The target is the UPF0237 protein HMPREF9282_01132 from Bacillota.

Target sequence: MKVVVTVVGVDRVGIIARVATVLAENYVNIVSINQTILDGMFNMIMMCEAKDQTALPKVQAALTAEGEALGVQIQAQHADIFLSMHRIG

Starting minibinder sequence: SRKVLSKVLEVKTKNAREIEREVERLARRKQRELRREGIRLFIVQRERDGELIIEILIQYEDDGSEELVRRAERELERVVREVERIIRRIRRR

Predicted structure:
Amino acid sequence: MKVVVTVVGVDRVGIIARVATVLAENYVNIVSINQTILDGMFNMIMMCEAKDQTALPKVQAALTAEGEALGVQIQAQHADIFLSMHRIG
Amino acid sequence: SRKVLSKVLEVKTKNAREIEREVERLARRKQRELRREGIRLFIVQRERDGELIIEILIQYEDDGSEELVRRAERELERVVREVERIIRRIRRR
Repeated sequence: MKVVVTVVGVDRVGIIARVATVLAENYVNIVSINQTILDGMFNMIMMCEAKDQTALPKVQAALTAEGEALGVQIQAQHADIFLSMHRIG
Repeated sequence: SRKVLSKVLEVKTKNAREIEREVERLARRKQRELRREGIRLFIVQRERDGELIIEILIQYEDDGSEELVRRAERELERVVREVERIIRRIRRR
């Protein structure tokens, strides 16, 4: 199961490691990381893989809690849902 | 289970772009080498408040063996040393 994790917010040192730790605790592999700073805002997309039985809502809840602690917005989506959001453009 | 090790380097430099290029070349080479050994390496760089931030991340499957943990720790230290060597070489001031 391919998962896309997005992180947007005020940049803080250690964001990547903390998000990666939550993913690892939930048995989600990171495949690639793309990050940039746009207008002072941290933006990151992680391409990830998880087992098909992975409960994505549970992973999202853990990421949401970490995002609140960090002051950033974190979302995890199935890759097919993420791609469908961009097909019309 | 999966484990993550990380190190953050914060570098004040006039040569951030050159350091970024050299570290990216190192990252690509090391990623290929370590993947063969079951270790995933990610090096992510950005500029913040006049500094270059380099975050080094290692992800591996922990099979309960103390040897794999020590191996992952050694590989992180090696990568950190190589990144520090690049930084020193480019920062001549």

All structures and binding outcomes described here are computed predictions, not measurements.

Q: What happens when the binder takes Ser6→Ile in strand 1 and Arg46→Tyr in strand 3?

A: Predicted affinity is far lower, and the starting design remains the baseline. Binder Arg46 forms a salt bridge with target Asp11, hydrogen-bonds to the backbone of target Arg12 and lies against target Gln35 and Phe42. The mutant cannot be placed reliably on the target. Losing the positive charge is a plausible cause, though Ile6 may contribute.

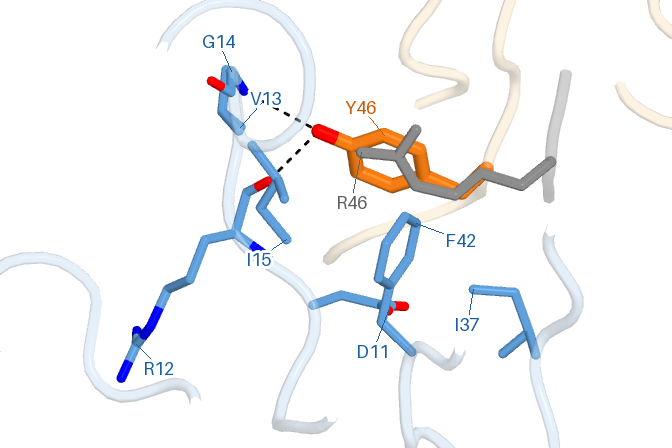
Arg46→Tyr is shown near target Asp11, Arg12, Ile37 and Phe42, with the old side chain gray, the new one orange and target residues blue. Here and below, any dashes link polar atoms that lie close in one sampled model; some don't hold up in repeat predictions, and the text doesn't count them.

Q: How does the binder fare with Arg2→Tyr in strand 1 and Arg48→Tyr in strand 3?

A: The pair is predicted to be tolerated, with no real gain, so the baseline stays. Binder Tyr2 gives up arginine's hydrogen bonds to target Tyr27 and Asn29 but covers the same patch, plus Val28. Binder Tyr48 loses a hydrogen bond to the target Asp11 backbone while spreading onto Arg12 and Val13. Broader ring contact may offset the lost bonds.

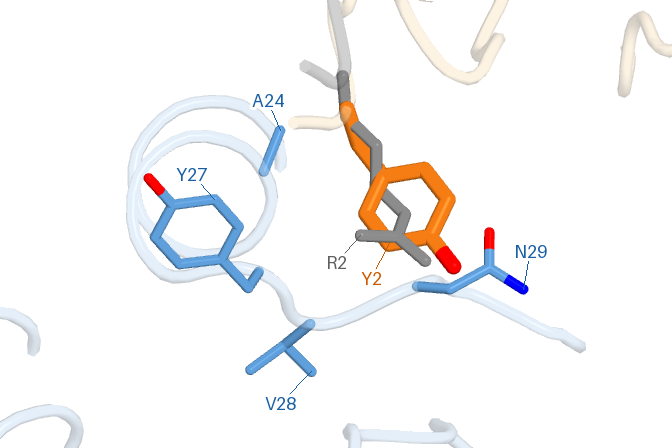
Arg2→Tyr is shown beside target Ala24, Tyr27, Val28 and Asn29.

Q: What about Phe42→Tyr in the binder's strand 2, with Val44→Ile in the following loop?

A: This design is predicted to be damaging and is set aside. Binder Tyr42 gains a hydrogen bond to the target Ile30 backbone but loses phenylalanine's contact with Val31. Binder Ile44 keeps target Ile16 and Ile33 and loses Gln35. The larger side chains seem to fit less well, though their effects cannot be separated.

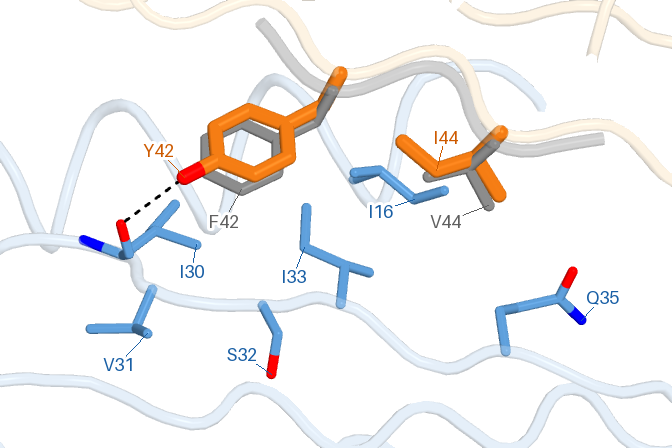
Phe42→Tyr and Val44→Ile appear with target Ile16, Ile30, Val31, Ile33 and Gln35.

Q: Suppose the binder receives Gln31→Lys in helix 1 and Arg40→Gln in strand 2. What follows?

A: Predicted affinity is higher, and both mutations enter the baseline. Binder Gln40 hydrogen-bonds to the target Ile30 backbone just as arginine does, so that bond needs no charge. Binder position 31 has no lasting target contact in either form, and binder Arg2 stops resting against target Tyr27. These contacts do not explain the gain.

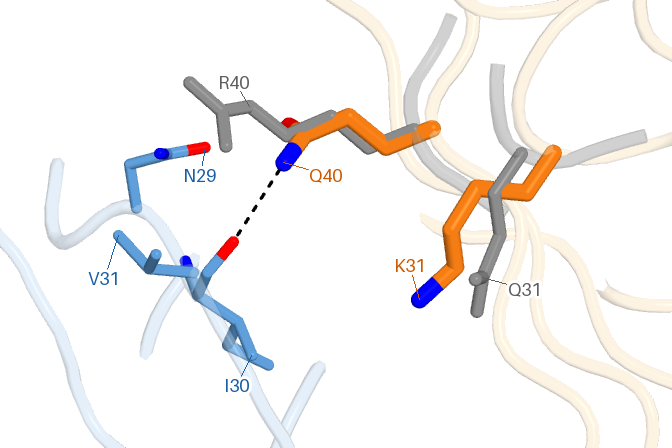
Arg40→Gln and Gln31→Lys are shown with target Asn29, Ile30 and Val31.

Q: What comes of Gln40→Thr and Phe42→Val, both in the binder's strand 2?

A: The pair is predicted to be severely damaging and is dropped. In the baseline, these positions supply the hydrogen bond to target Ile30 and a ring lying across target Ile30, Val31 and Ile33. The mutant yields no trustworthy bound arrangement, perhaps because the shorter side chains cannot reach that target strand.

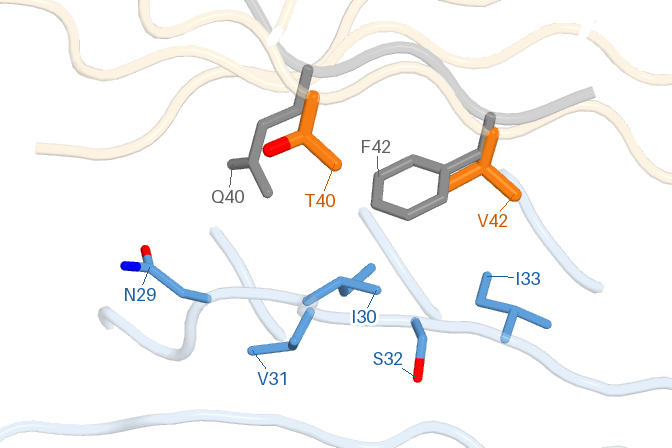
Phe42→Val and Gln40→Thr are drawn with target residues Asn29 through Ile33.

Q: How do Arg2→Asn and Ser6→Trp, in the binder's strand 1, affect the prediction?

A: Predicted affinity is lower, and the baseline holds. Binder Asn2 keeps target Ala24 but loses the contact and hydrogen bond with Asn29. Binder Trp6 presses against target Ala17, which serine only grazes, and other parts of the binder gain contacts with target Val13, Ala24 and Tyr27. Added contact evidently does not guarantee a better design, and this pair alone cannot show which mutation is costly.

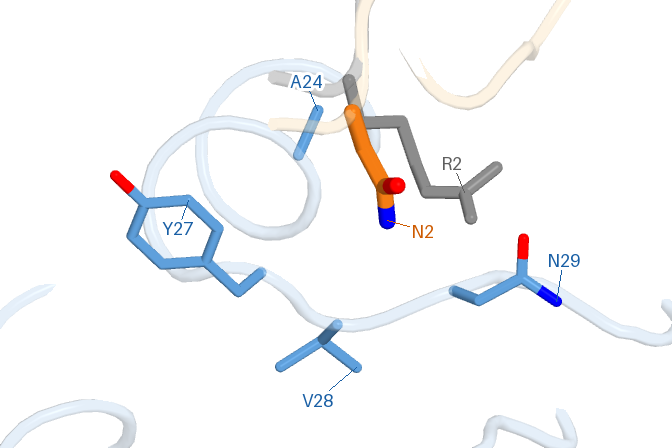
Arg2→Asn appears beside target Ala24, Tyr27, Val28 and Asn29.

Q: What if the binder carries Arg2→Phe together with Glu55→Ile in strand 4?

A: Predicted affinity falls sharply, so neither is kept. In the baseline, binder Arg2 hydrogen-bonds to target Asn29, and binder Glu55 sits by target Ile16. No dependable complex emerges for the mutant. Both new side chains lack hydrogen-bonding groups, which may matter, but there are no new contacts to inspect.

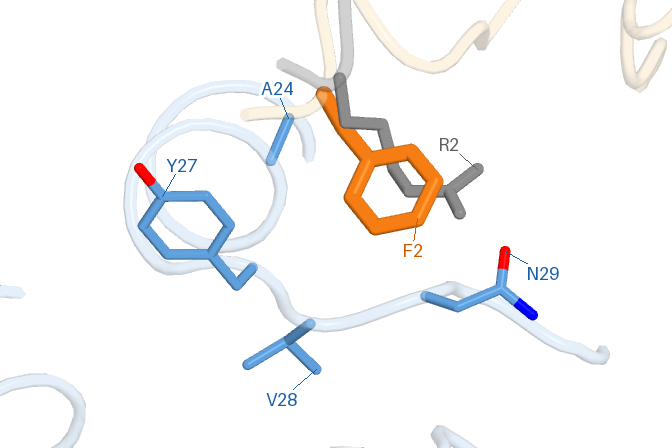
Arg2→Phe is drawn with target Ala24, Tyr27, Val28 and Asn29.

Q: What is the effect of Val8→Ala in the binder's strand 1 and Val44→Pro in the loop after strand 2?

A: The design is predicted to be advantageous and becomes the baseline. Binder Ala8 retains little of valine's contact with target Val13, but binder Glu10 now meets that residue. Binder Pro44 keeps target Ile16 and exchanges Ile33 for Gln35. Target Gln35 also gains hydrogen bonds with binder Arg46 and the backbone of binder Gln45. Proline restricts the backbone and may hold the loop in a shape suited to these bonds, although Ala8 could share the credit.

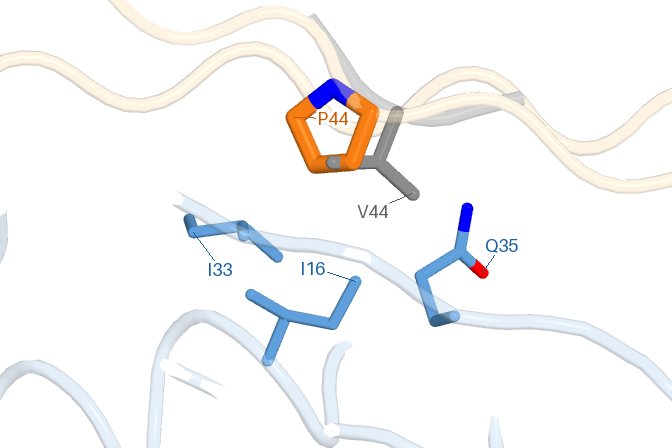
Val44→Pro is shown with target Ile16, Ile33 and Gln35.

Q: How does Arg2→Tyr behave when paired with Arg92→Gly in the binder's helix 2?

A: Predicted affinity is about the same, and the baseline stands. Binder Tyr2 trades the hydrogen bond to target Asn29 for added contact with Tyr27 and Val28, apparently an even exchange. Binder position 92 does not steadily engage the target before or after.

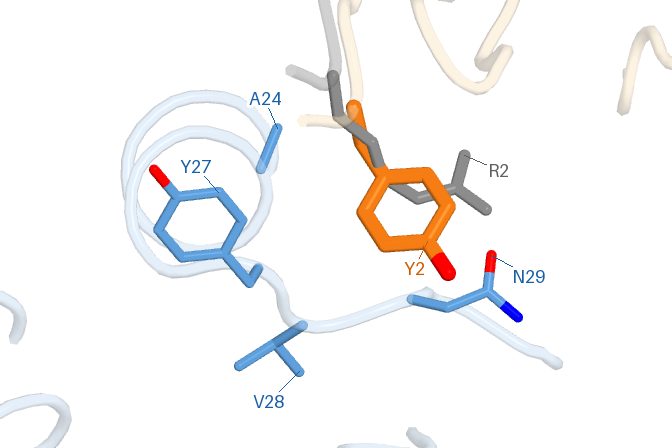
Arg2→Tyr appears with target Ala24, Tyr27, Val28 and Asn29.

Q: What do Ser6→Arg in strand 1 and Leu57→Val in strand 4 do for the binder?

A: They are predicted to be strongly damaging and are discarded. Binder Arg6 reaches target Ala17 and hydrogen-bonds to Thr21. However, where binder Leu57 rests on target Ala17 and Ala20, valine only brushes Ala20, and binder Arg46 loses its bond to target Gln35. These small alanines on the target helix may need leucine's reach, though the loss cannot be assigned to Val57 alone.

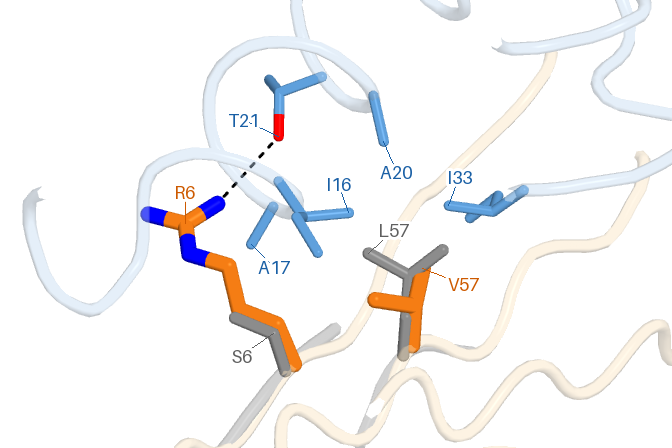
Leu57→Val and Ser6→Arg are shown with target Ile16, Ala17, Ala20, Thr21 and Ile33.

Q: And Glu47→Leu in the binder's strand 3, with Ile53→Val in strand 4?

A: The pair is predicted to be tolerated, without displacing the baseline. Binder position 47 only skims target Ile37 in either form, and binder Val53 preserves isoleucine's contact with target Val13. The nearly unchanged contacts fit the unchanged outcome.

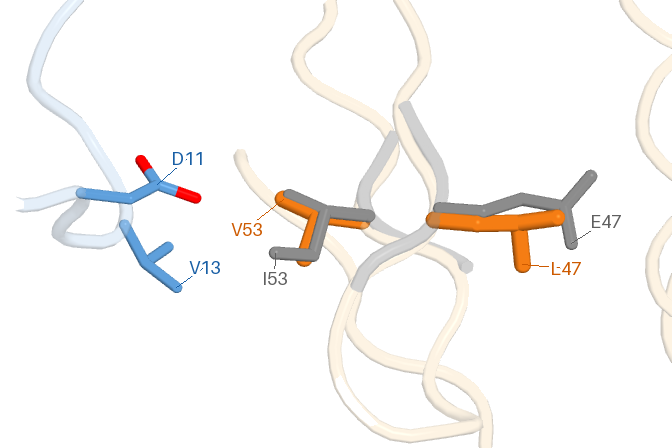
Ile53→Val and Glu47→Leu are drawn with target Asp11 and Val13.

Q: What results from Arg2→Glu and Gln40→Leu in the binder's first two strands?

A: Predicted affinity is much lower, and the baseline is retained. Binder Glu2 touches target Ala24 and Tyr27 but loses Asn29. Binder Leu40 has no polar group to bond with the target Ile30 backbone and hardly meets that strand. Binder Arg46 also leaves target Gln35. New bonds from binder Glu55 to the backbone of target Ile16 and Ala17 apparently fail to compensate.

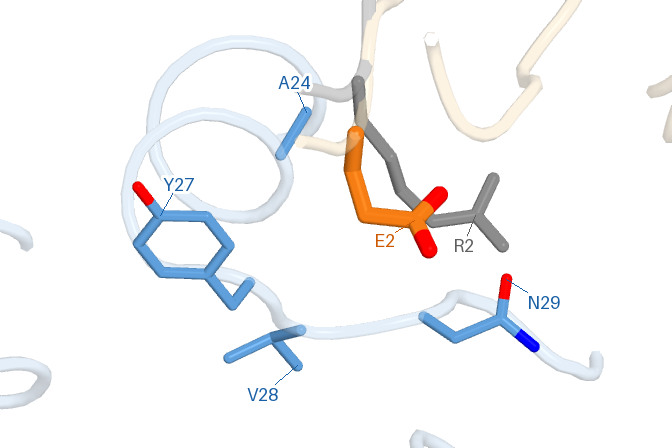
Arg2→Glu is shown near target Ala24, Tyr27, Val28 and Asn29.

Q: How does the binder respond to Phe42→Tyr combined with Gln45→Ile in strand 3?

A: The combination is predicted to be very damaging and is not kept. Binder Ile45 preserves the bond to target Gln35, which uses the binder's backbone. Binder Tyr42 keeps the ring's contacts and adds hydrogen bonds to the backbone of target Ile30 and Val31, but binder Gln40 loses its own bond to Ile30. The hydroxyl may compete with glutamine here. Both designs containing Tyr42 do worse, although neither isolates it.

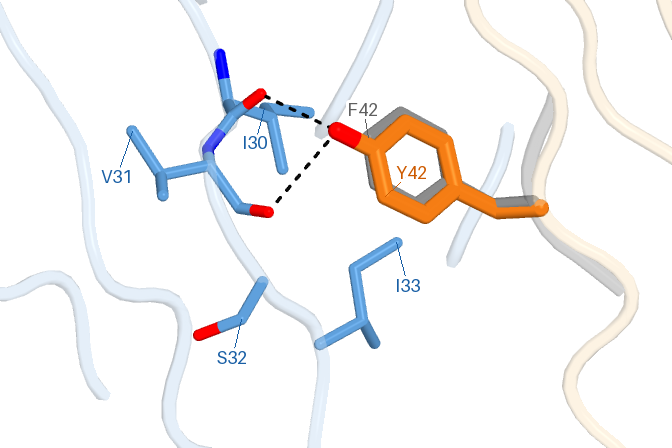
Phe42→Tyr appears with target Ile30, Val31, Ser32 and Ile33.

Q: What happens with Arg2→Thr and Phe42→Leu in the binder?

A: Predicted affinity drops steeply, leaving the baseline in place. Binder Thr2 keeps only target Ala24. Binder Leu42 reaches target Ile30 but not Val31 or Ile33, and binder Pro44 loses target Gln35. Hydrophobic character alone seems insufficient at position 42, where a broad, flat ring covers more of the target strand.

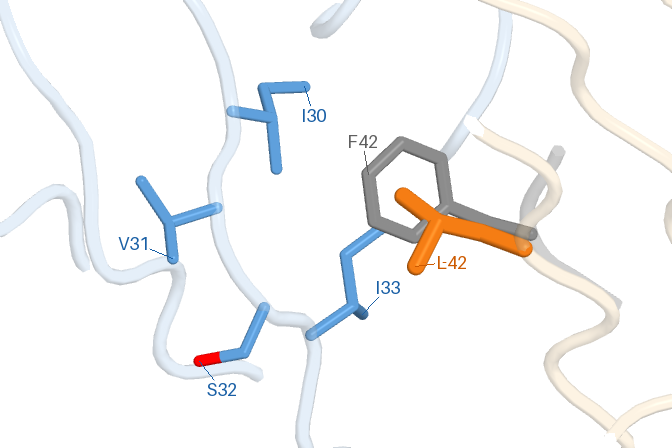
Phe42→Leu is drawn beside target Ile30, Val31, Ser32 and Ile33.

Q: What about Pro44→Leu in the binder's loop and Glu55→Phe in strand 4?

A: This design is predicted to be highly damaging and is rejected. In the baseline, binder Pro44 meets target Ile16 and Gln35, while binder Glu55 lies against target Gly14 and Ile16 and hydrogen-bonds to the Gly14 backbone. The mutant has no convincing placement on the target. Phenylalanine cannot make that bond and leucine may loosen the loop, so either could be responsible.

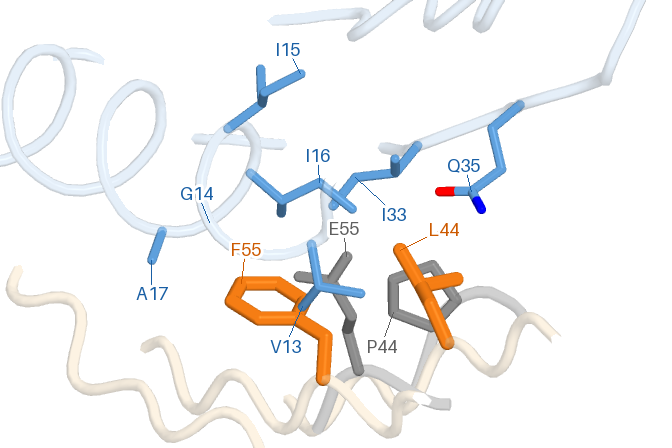
Glu55→Phe and Pro44→Leu are shown with target Val13 through Ala17, Ile33 and Gln35.

Q: What does the binder mutation Arg2→Asn do by itself?

A: It is predicted to be tolerated, with no advantage, and is not adopted. Binder Asn2 keeps target Ala24 and loses Asn29, while binder Ser1 picks up target Tyr27. The bond to Asn29 therefore looks dispensable. This points to Trp6 as the likelier cost in the earlier pairing, although the baseline has changed since then.

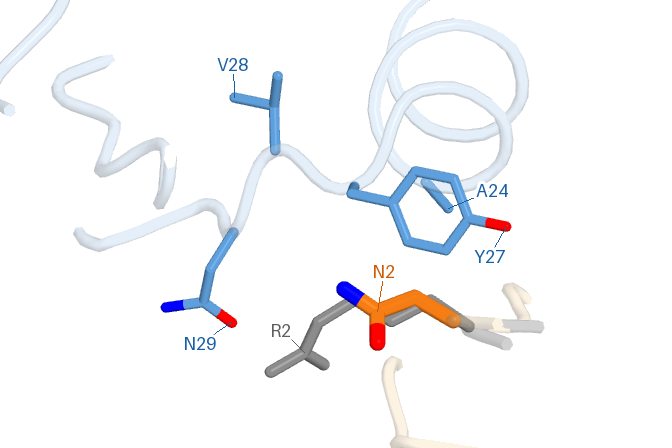
Arg2→Asn is shown with target Ala24, Tyr27, Val28 and Asn29.

Q: How does Arg93→Gln, at the binder's C-terminus, fare?

A: Predicted affinity is essentially unchanged, and the baseline stays. Neither side chain makes lasting contact with the target, which probably explains why removing the charge matters so little.

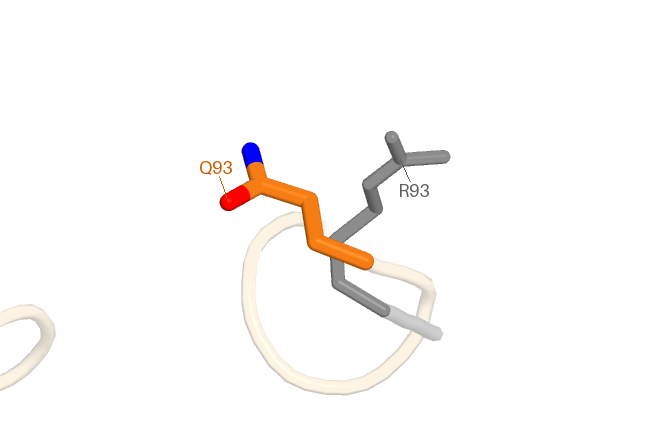
Arg93→Gln is shown with no target residue near enough to draw.

Q: What follows from Gln59→Ile in the binder's strand 4?

A: The mutation is predicted to be advantageous and joins the baseline. Binder Gln59 only grazes target Asn29 and Ile30, and isoleucine only grazes Ile30, so direct contact does not explain the gain. Elsewhere, binder Glu55 adds a bond to the target Ala17 backbone, while binder Arg2 loses packing with target Asn29 and binder Arg46 leaves target Gln35. Isoleucine suits strands and may subtly change how the binder sits.

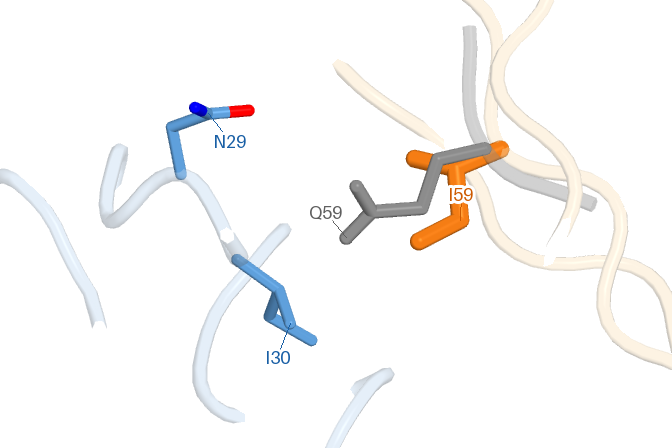
Gln59→Ile appears beside target Asn29 and Ile30.

Q: What happens with Ala8→Pro in the binder's strand 1 and Leu68→Asn in helix 2?

A: Predicted affinity stays about level, and neither is carried forward. Binder Pro8 makes fuller contact with target Val13 than alanine does, and binder position 68 has no stable target contact either way. Binder Arg2 gains target Tyr27, while binder Glu55 loses its bond to target Ala17. These shifts may cancel.

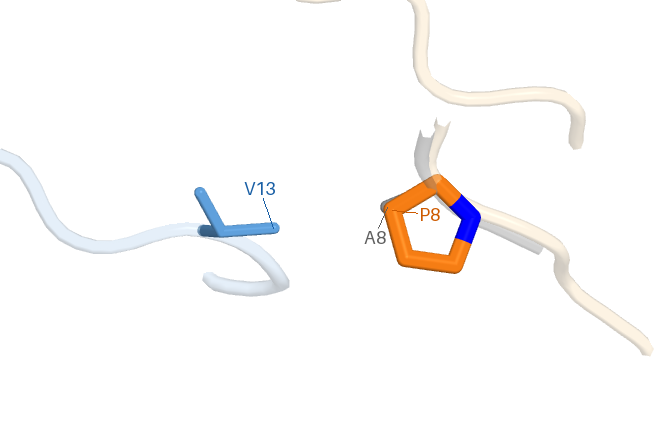
Ala8→Pro is drawn with target Val13.

The best design overall carries Val8→Ala, Gln31→Lys, Arg40→Gln, Val44→Pro and Gln59→Ile. Its interface is modelled with confidence, and its predicted affinity is far higher than that of the starting design.

Final sequence: SRKVLSKALEVKTKNAREIEREVERLARRKKRELRREGIQLFIPQRERDGELIIEILIIYEDDGSEELVRRAERELERVVREVERIIRRIRRR

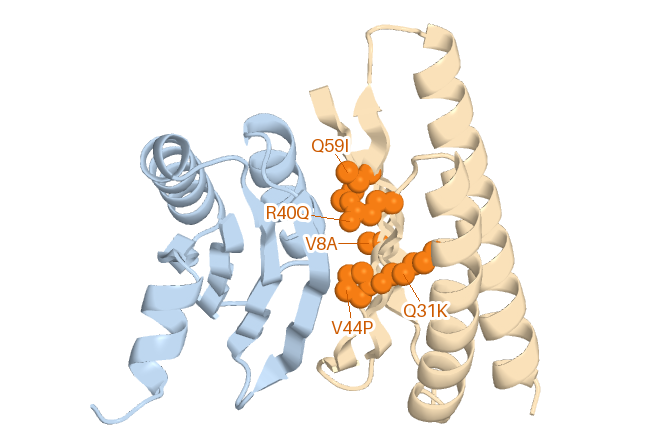
The whole final complex is shown with the target pale blue, the binder pale orange and side chains that differ from the start as orange spheres.

The predictions favor a binder that combines close hydrophobic fit with hydrogen bonds to the target's backbone. Along the target strand, they favor binder Phe42 across target Ile30, Val31 and Ile33, beside a hydrogen-bond donor such as binder Gln40 for the Ile30 backbone. A compact Pro44 in the binder loop meets target Ile16 and Gln35, while the backbone of binder Gln45 bonds to Gln35.

Around the target helix, they favor binder Glu55 bonding to the backbone of target Gly14 and Ala17, and binder Leu57 reaching Ala17. Binder Arg46 and Arg48 supply positive charge for salt bridges with target Asp11. Isoleucine at binder position 59 is the only improvement traced to a single mutation, despite its slight contact.

The predictions disfavor designs that shrink binder Phe42 or add a hydroxyl to it, shorten Leu57, make position 40 or 55 hydrophobic, replace Arg46 with tyrosine, or put a bulky residue at position 6. Each of these warnings comes from paired mutations, so individual blame remains an inference. Binder positions 2, 8, 47, 48, 53, 68, 92 and 93 each accept at least one substitution with little predicted change.